# Mutating a nanobody against a Hyphomicrobiales beta/gamma crystallin protein

The target is a beta/gamma crystallin 'Greek key' domain-containing protein from Hyphomicrobiales.

Target sequence, possibly one domain of the protein: MSGFGKIALSIGFCLSAGVALAQSASPYDMTYALREGKPTPLYADMSEKAARKSTIPGDAKGIVLRWCRDEIPFGSWQFGSRKAQLALLDARWCEISYNGAVGNVPGKVLTPQ

Starting nanobody, numbered sequentially along the chain: QVQLVESGGGLVQPGGSLRLSCAASGFTFDRYWTNWVRQPPGKGLEWVSDINNKTGKTTYADSVEGRFTIIRDNDKKMVYLQMTSLKTEDTAVYYCARGRIRTRDDIGPGSFSYEGQGTQVTVSS

Computed backbone of the complex, before any changes:
Amino acid sequence: MSGFGKIALSIGFCLSAGVALAQSASPYDMTYALREGKPTPLYADMSEKAARKSTIPGDAKGIVLRWCRDEIPFGSWQFGSRKAQLALLDARWCEISYNGAVGNVPGKVLTPQ
Amino acid sequence: QVQLVESGGGLVQPGGSLRLSCAASGFTFDRYWTNWVRQPPGKGLEWVSDINNKTGKTTYADSVEGRFTIIRDNDKKMVYLQMTSLKTEDTAVYYCARGRIRTRDDIGPGSFSYEGQGTQVTVSS
């Protein structure tokens, strides 16, 4: 994936130093699955002591990340390895959306697809 | 007009030091994370460091941790990269970039962008 602001190379057009970039999408432009494939509670708040709103099935796909407490640094994410991305999720609680339900999970249960 | 203008690059020997500067204008500077990214010759962009606009928390790529320091001055709308113990692998064009934070109350676009021409750092004996 390339991700210069306005720097790009194209045929028959001279642009400033644009090259193909190796970077991921923003964490909020990706979809997620459950890392261990196990049914996971969807919490009403960012705490395991919060009420459980529902359960996300272990085979869920297309989970959308809305925001995380202690914001994910975009540079670390977009240029990071998968291992680095999982570590960033491990450190956080996140609000997600799945099949119209919105609630919270520990980031450690998520993996990018 | 959003501008992020890099300066301070040059030719140094291995083990040397440089301090890069980034002058920001045309946007609400204190609403954005700021970052350094670099492009080594013939390669794609590689992230170097970022600094949180509110807390000042810094993070670094493994390859530069312990050698580089990112510094932010909100009053002057400046970002710096203090580089020490430079290696030939640090040869690259360095760009200053910004990123938008995302919170419960601000689900704005999470974007990462850079606008300048960069500043060349060459580490060679």

All structures and binding outcomes here come from a structure prediction model, and none is measured.

1. The first mutant is R102Y+S111I, in the binder's CDR3 loop. R102 lies against target Y28 and hydrogen bonds to the backbone of target R66, while its own backbone bonds to target E71. S111 only grazes target F74. The pair is predicted to impair binding, so the starting sequence remains the working design. The model cannot place the mutant reliably, which leaves no contacts to show which mutation is responsible.

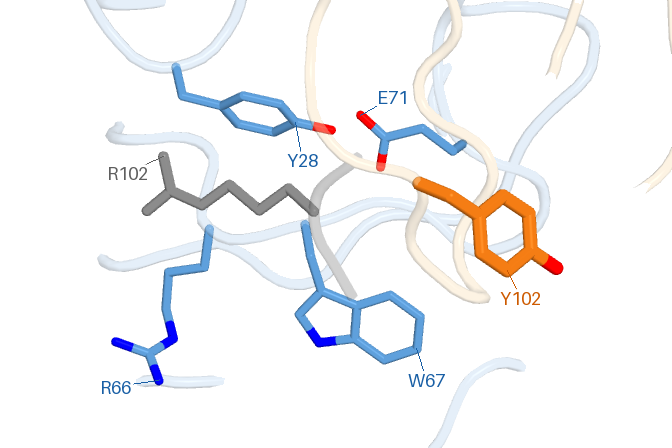
R102Y near target Y28, R66, W67 and E71, with the old side chain gray, the new one orange and target residues blue. In every panel, a dashed line is a polar contact in that particular model; the text counts only contacts that most of the models share.

2. R102S+R104W shortens the same arginine and replaces a second, R104, which rests on target W67. This mutant ranks worse and is dropped. Its pose is also uncertain. Serine may be too short to reach target Y28, or the tryptophan may fit poorly, and the pair cannot distinguish these explanations.

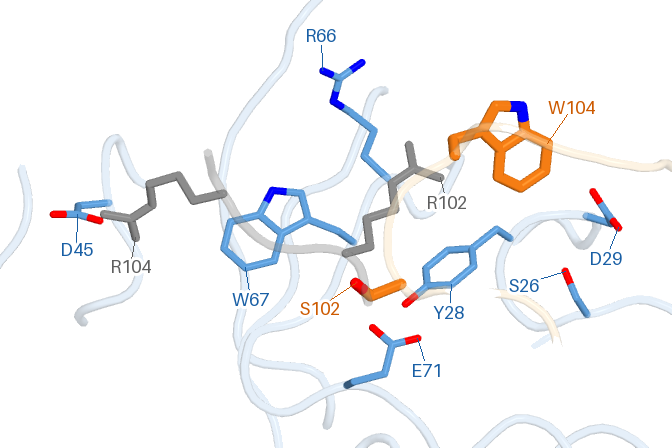
R102S+R104W, with target residues including Y28, R66, W67 and E71.

3. F29Y adds a hydroxyl to a CDR1 residue that has no consistent contact with the target. It is predicted to boost binding greatly and joins the working design. Y29 stays off the target too, but the pose moves: binder W33 gains a hydrogen bond to target E71, and binder F112 leaves target G75. The benefit is presumably indirect, perhaps arising from how CDR1 presents W33.

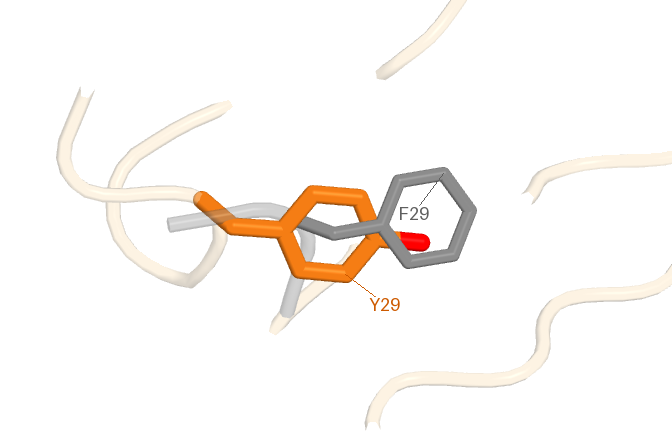
F29Y, with no target residue near enough to be drawn.

4. R104E+S113A reverses the charge of the CDR3 residue on target W67 and trims S113, which has no lasting partner on the target. The combination is predicted to be harmful and is not kept. E104 still lies against W67 in a shifted pose, and A113 picks up nothing. An arginine can interact favorably with the electron-rich face of tryptophan in a way glutamate cannot, which may matter here, although S113A could share the blame.

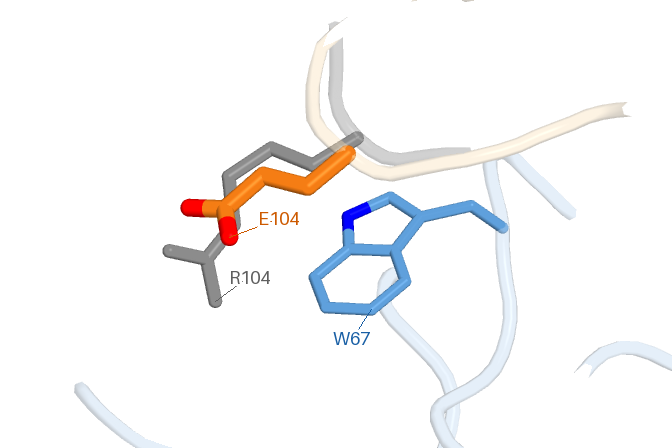
R104E beside target W67.

5. G99L+S111Y enlarges two small CDR3 residues that both brush target F74. The mutant ranks about level with the working design, which stays as it is. In the new pose L99 meets target F74, Y111 meets target A17 and binder I107 reaches target R66, but binder V37 and F112 both lose target F79. The gains and losses in packing plausibly cancel.

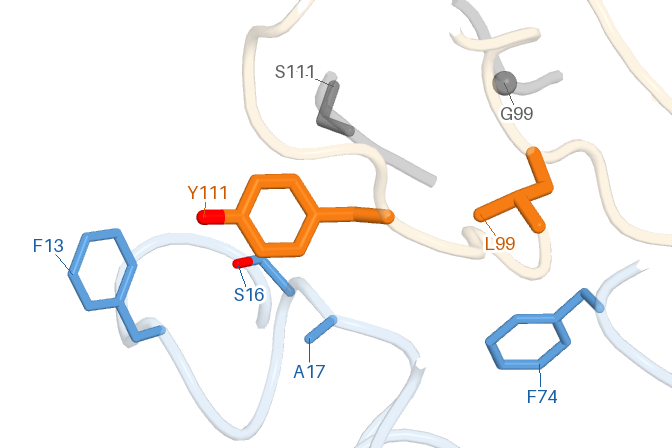
G99L+S111Y with target F13, S16, A17 and F74.

6. T103V+Y114F removes a hydroxyl at each of two CDR3 positions. T103 lightly touches target W67, and Y114 skims target G5, K6 and I7. The pair is predicted to diminish binding and is set aside. V103 remains marginal against W67, F114 has no stable contact, and binder framework residue L45 loses target L21. The extra hydrophobicity apparently buys no extra packing.

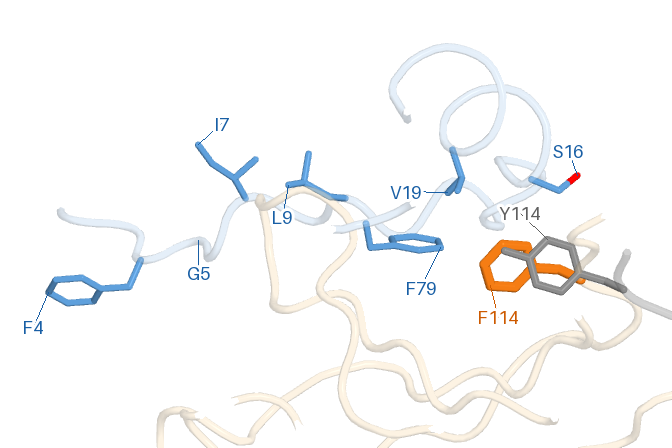
Y114F with target residues including F4, G5, I7 and F79.

7. G110L puts a side chain on a CDR3 glycine that sits at the edge of contact with target S26, D29 and F74. It ranks worse, so glycine stays. L110 packs against target Y28, and the altered pose brings binder I101 onto target E71. These added contacts do not explain the result; the loop may need backbone angles that glycine adopts more easily.

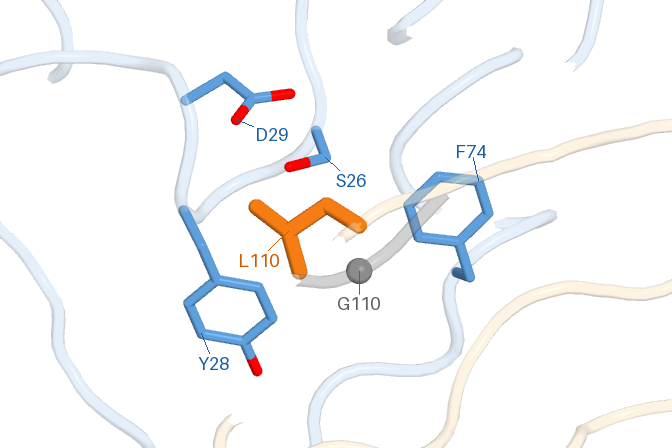
G110L among target S26, Y28, D29 and F74.

8. In D50E+R102I, the first mutation lengthens an acid at the start of CDR2 that grazes target P73 through S76. The second replaces the arginine that now lies on target Y28 and W67 and hydrogen bonds with target R66 and E71. Together they are predicted to be very harmful, and both are discarded. No dependable pose emerges. Crowding by the longer acid and a poor fit for branched isoleucine are both possible.

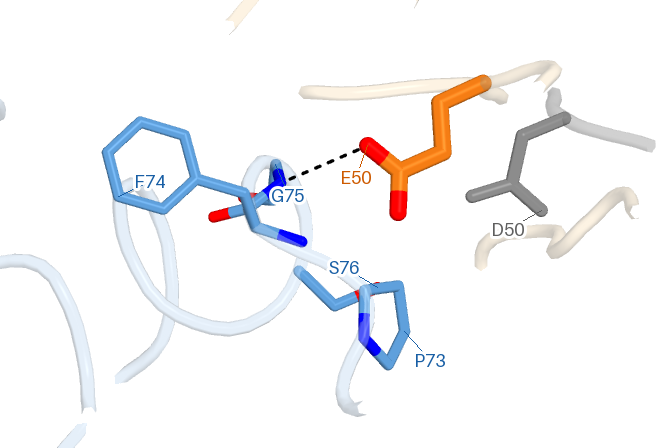
D50E next to target P73, F74, G75 and S76.

9. R100Y swaps a CDR3 arginine, in faint contact with target E71 and F74, for an aromatic residue. The change is predicted to impair binding and is not carried forward. Y100 only skims F74, and as the pose moves, binder L45 loses target L21 and binder I107 loses target W67. Arginine may help by supporting the loop or by placing positive charge near E71.

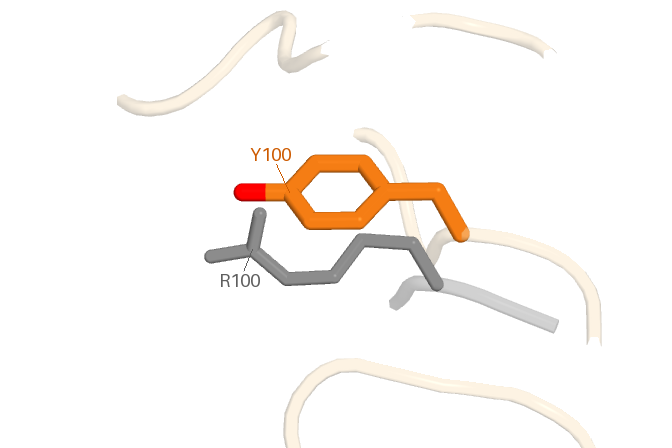
R100Y, with no target residue within drawing range.

10. Next along CDR3, I101R replaces an isoleucine that makes only glancing contact with target E71. It is predicted to improve binding, and the working design becomes F29Y+I101R. R101 forms a salt bridge with E71. Because this is a single mutation, the inference is fairly direct: a long, positive side chain suits that carboxylate better than a hydrocarbon does.

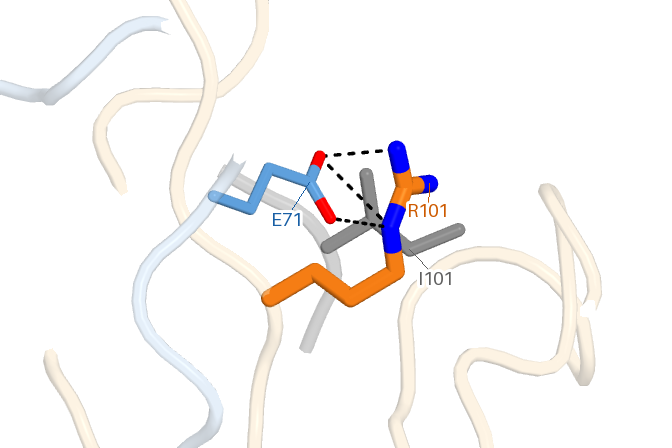
I101R beside target E71.

11. G99N+I107P changes the glycine that brushes target F74 and the CDR3 isoleucine that rests on target W67. The mutant ranks worse, leaving the working design unchanged. N99 packs against F74 in a shifted pose, while P107 has no consistent target contact. Both substitutions restrict the backbone, so together they may favor a loop shape that fits less well in this background.

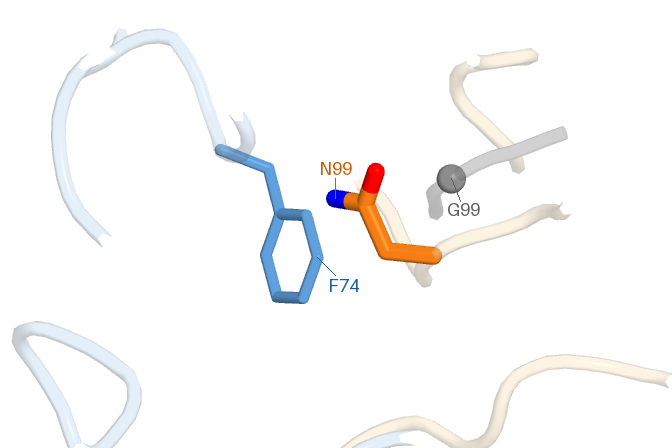
G99N beside target F74.

12. T34S removes a methyl group at the end of CDR1, from a residue with no regular target contact. It is predicted to be harmless but offers no advantage, so it is not adopted. The pose moves, yet S34 also stays clear of the target. The methyl group seems to matter little.

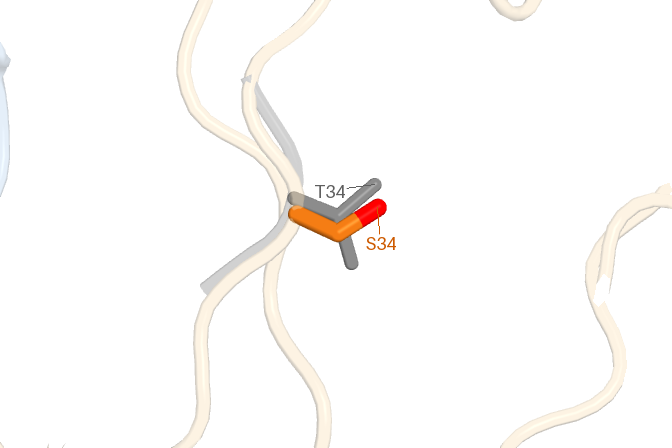
T34S, with no target residue close enough to show.

13. T34S+I107P combines that noncontacting change with proline in place of the isoleucine on target W67. Predicted binding is essentially unchanged, and neither mutation is kept. Neither new residue holds a steady contact. Since T34S alone is neutral, the packing of I107 on W67 looks dispensable, and proline alone is unlikely to explain mutant 11.

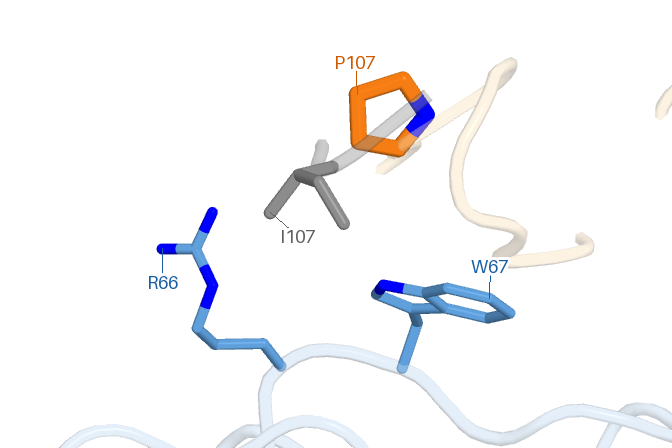
I107P with target R66 and W67.

14. I107T puts a smaller, polar side chain at the same spot on target W67. It ranks about the same, and the working design retains I107. T107 merely grazes target R66, which again suggests that this position does not need a large hydrophobic side chain.

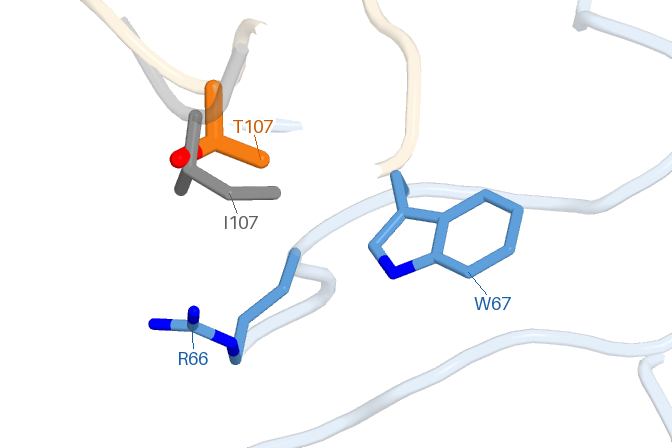
I107T with target R66 and W67.

15. R102Q removes the charge from the residue that lies on target Y28 and W67 and bonds to the backbone of target R66. The mutation is predicted to be harmless, with no gain to carry forward. Q102 keeps Y28 and bonds through its backbone to target E71, while binder I107 also reaches Y28 in the adjusted pose. Positive charge thus seems optional here. A long, flexible, polar side chain may suffice, though tyrosine, serine and isoleucine appear only in double mutants on earlier backgrounds.

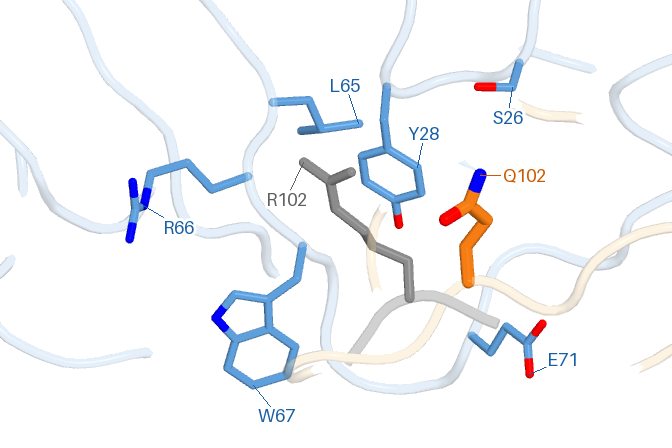
R102Q with target residues including Y28, R66, W67 and E71.

16. T59V, at the far end of CDR2, replaces a threonine that packs against target P73 and hydrogen bonds to target S76. The ranking hardly moves, so threonine stays. Valine, similar in shape, keeps P73 but cannot make the hydrogen bond, and the pose shifts to put binder W33 on target F74. Either that bond is worth little or the new packing compensates.

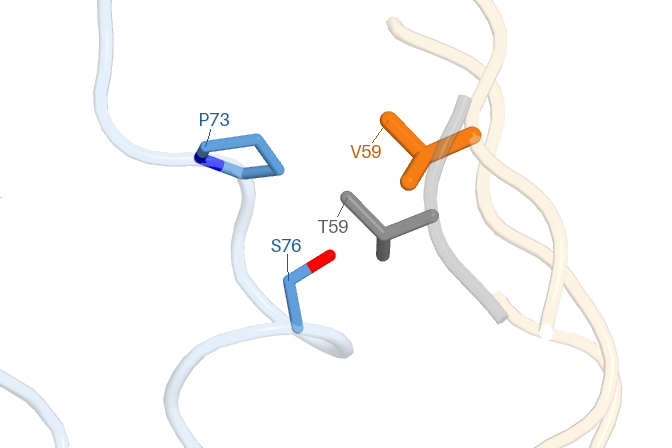
T59V near target P73 and S76.

17. I107P+F112A replaces the isoleucine on target W67 and removes a CDR3 ring that sits against target F74 and F79. The pair is predicted to be helpful, and both mutations enter the working design. A112 has no stable target contact, but the binder resettles with P107 against target R66. Binder W33 gains target F74, and binder D50 packs against target G75 and bonds to the backbone of target S76, while binder R102 loses its bond to R66. Removing the ring may let other residues seat better. I107P looks neutral in mutant 13, but without F112A alone, the gain could belong to alanine or to the combination.

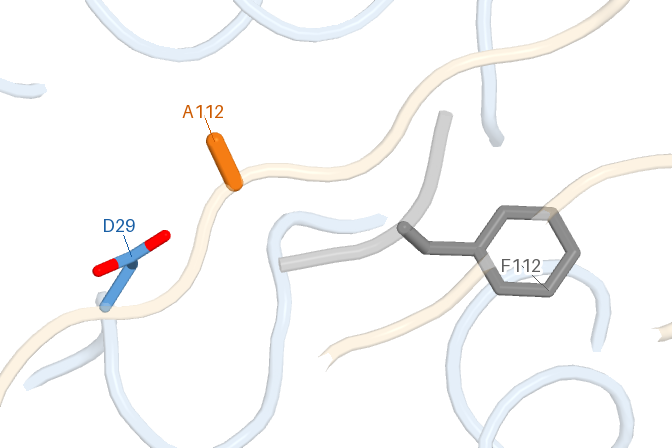
F112A with target D29.

18. N53D+G99N adds an acid at a CDR2 position with no persistent target contact and replaces the glycine that skims target F74. This mutant ranks better and becomes the working design. D53 remains off the target, and N99 packs against F74. As the pose shifts, binder W33 hydrogen bonds to target E71, binder A97 meets target F13, and the backbone of binder G108 bonds to target R66. In exchange, binder W33, W47 and D50 lose their packing against target I72, S76 and G75, respectively. N99 also reaches F74 in mutant 11, so that contact alone is an unlikely explanation; D53 or the room left by F112A may make the difference.

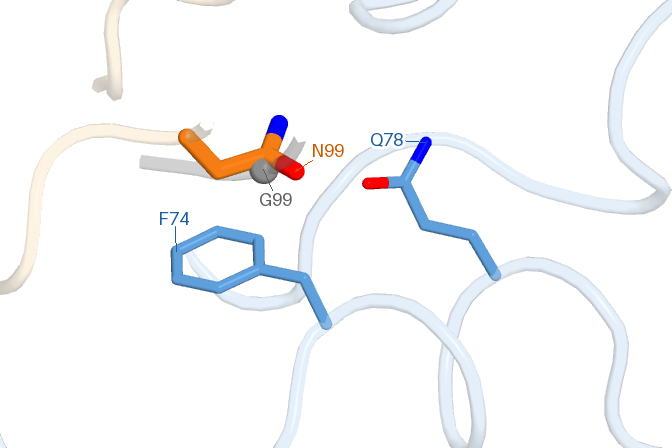
G99N with target F74 and Q78.

19. G108E+P109Y rewrites a glycine-proline pair in CDR3. The backbone of G108 hydrogen bonds with target R66, including its main chain, and P109 rests on target V64. The mutant is predicted to diminish binding sharply and is rejected. Neither new residue keeps hold of the target. Binder G110 also loses its backbone pairing with target Y28, and binder S111 leaves target F74, although binder R102 regains its bond to R66. Glycine and proline probably shape a turn that presents the backbone to the target, so replacing both dislodges their neighbors too.

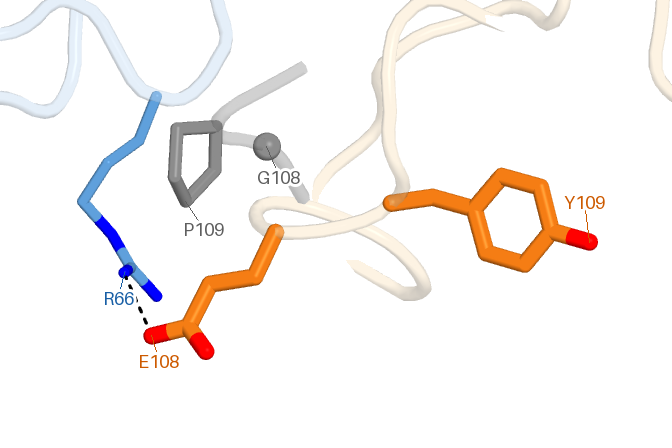
G108E+P109Y with target R66.

The best design overall is mutant 18, which carries F29Y+N53D+G99N+I101R+I107P+F112A. It ranks far better than the start, and its interface is predicted with confidence.

Final sequence: QVQLVESGGGLVQPGGSLRLSCAASGFTYDRYWTNWVRQPPGKGLEWVSDINDKTGKTTYADSVEGRFTIIRDNDKKMVYLQMTSLKTEDTAVYYCARNRRRTRDDPGPGSASYEGQGTQVTVSS

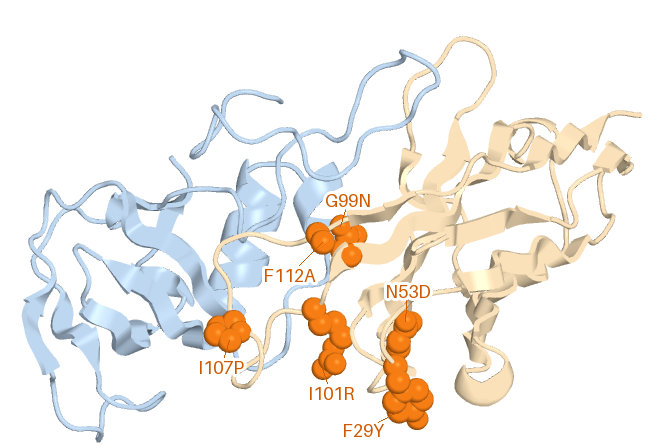
The whole final complex, with the target pale blue, the binder pale orange and side chains that differ from the start as orange spheres.

The predictions favor a binder that offers positive charge and hydrogen bond donors to the target's acidic D70 and E71. Binder R101 forms a salt bridge with E71, binder W33 and N52 hydrogen bond to it, and binder K57 pairs with D70, despite lying near the like charge of target R92.

They also favor covering the target's aromatic residues. Binder W33, N99 and S111 gather around target F74. Hydrophobic framework residues take the neighboring patch, with binder V37 and W47 on target F79, and binder V37, L45 and A97 on target F13. Long side chains suit target Y28 and W67: arginine or glutamine at binder position 102, and arginine at 104.

Further along CDR3, shape appears to count for more than bulk. The binder's P107-G108-P109-G110 stretch packs against target V64 and R66 and pairs with the backbones of target R66 and Y28. Alanine at binder position 112 is favored alongside P107, and binder Y29 is favored without any steady contact.

The predictions argue against large side chains at binder positions 108 to 110, tyrosine in place of R100, and the combinations D50E+R102I, R102Y+S111I, R102S+R104W, R104E+S113A and T103V+Y114F. Added packing is favored only when the rest of the interface can accommodate it, so judge each mutation by the whole predicted pose.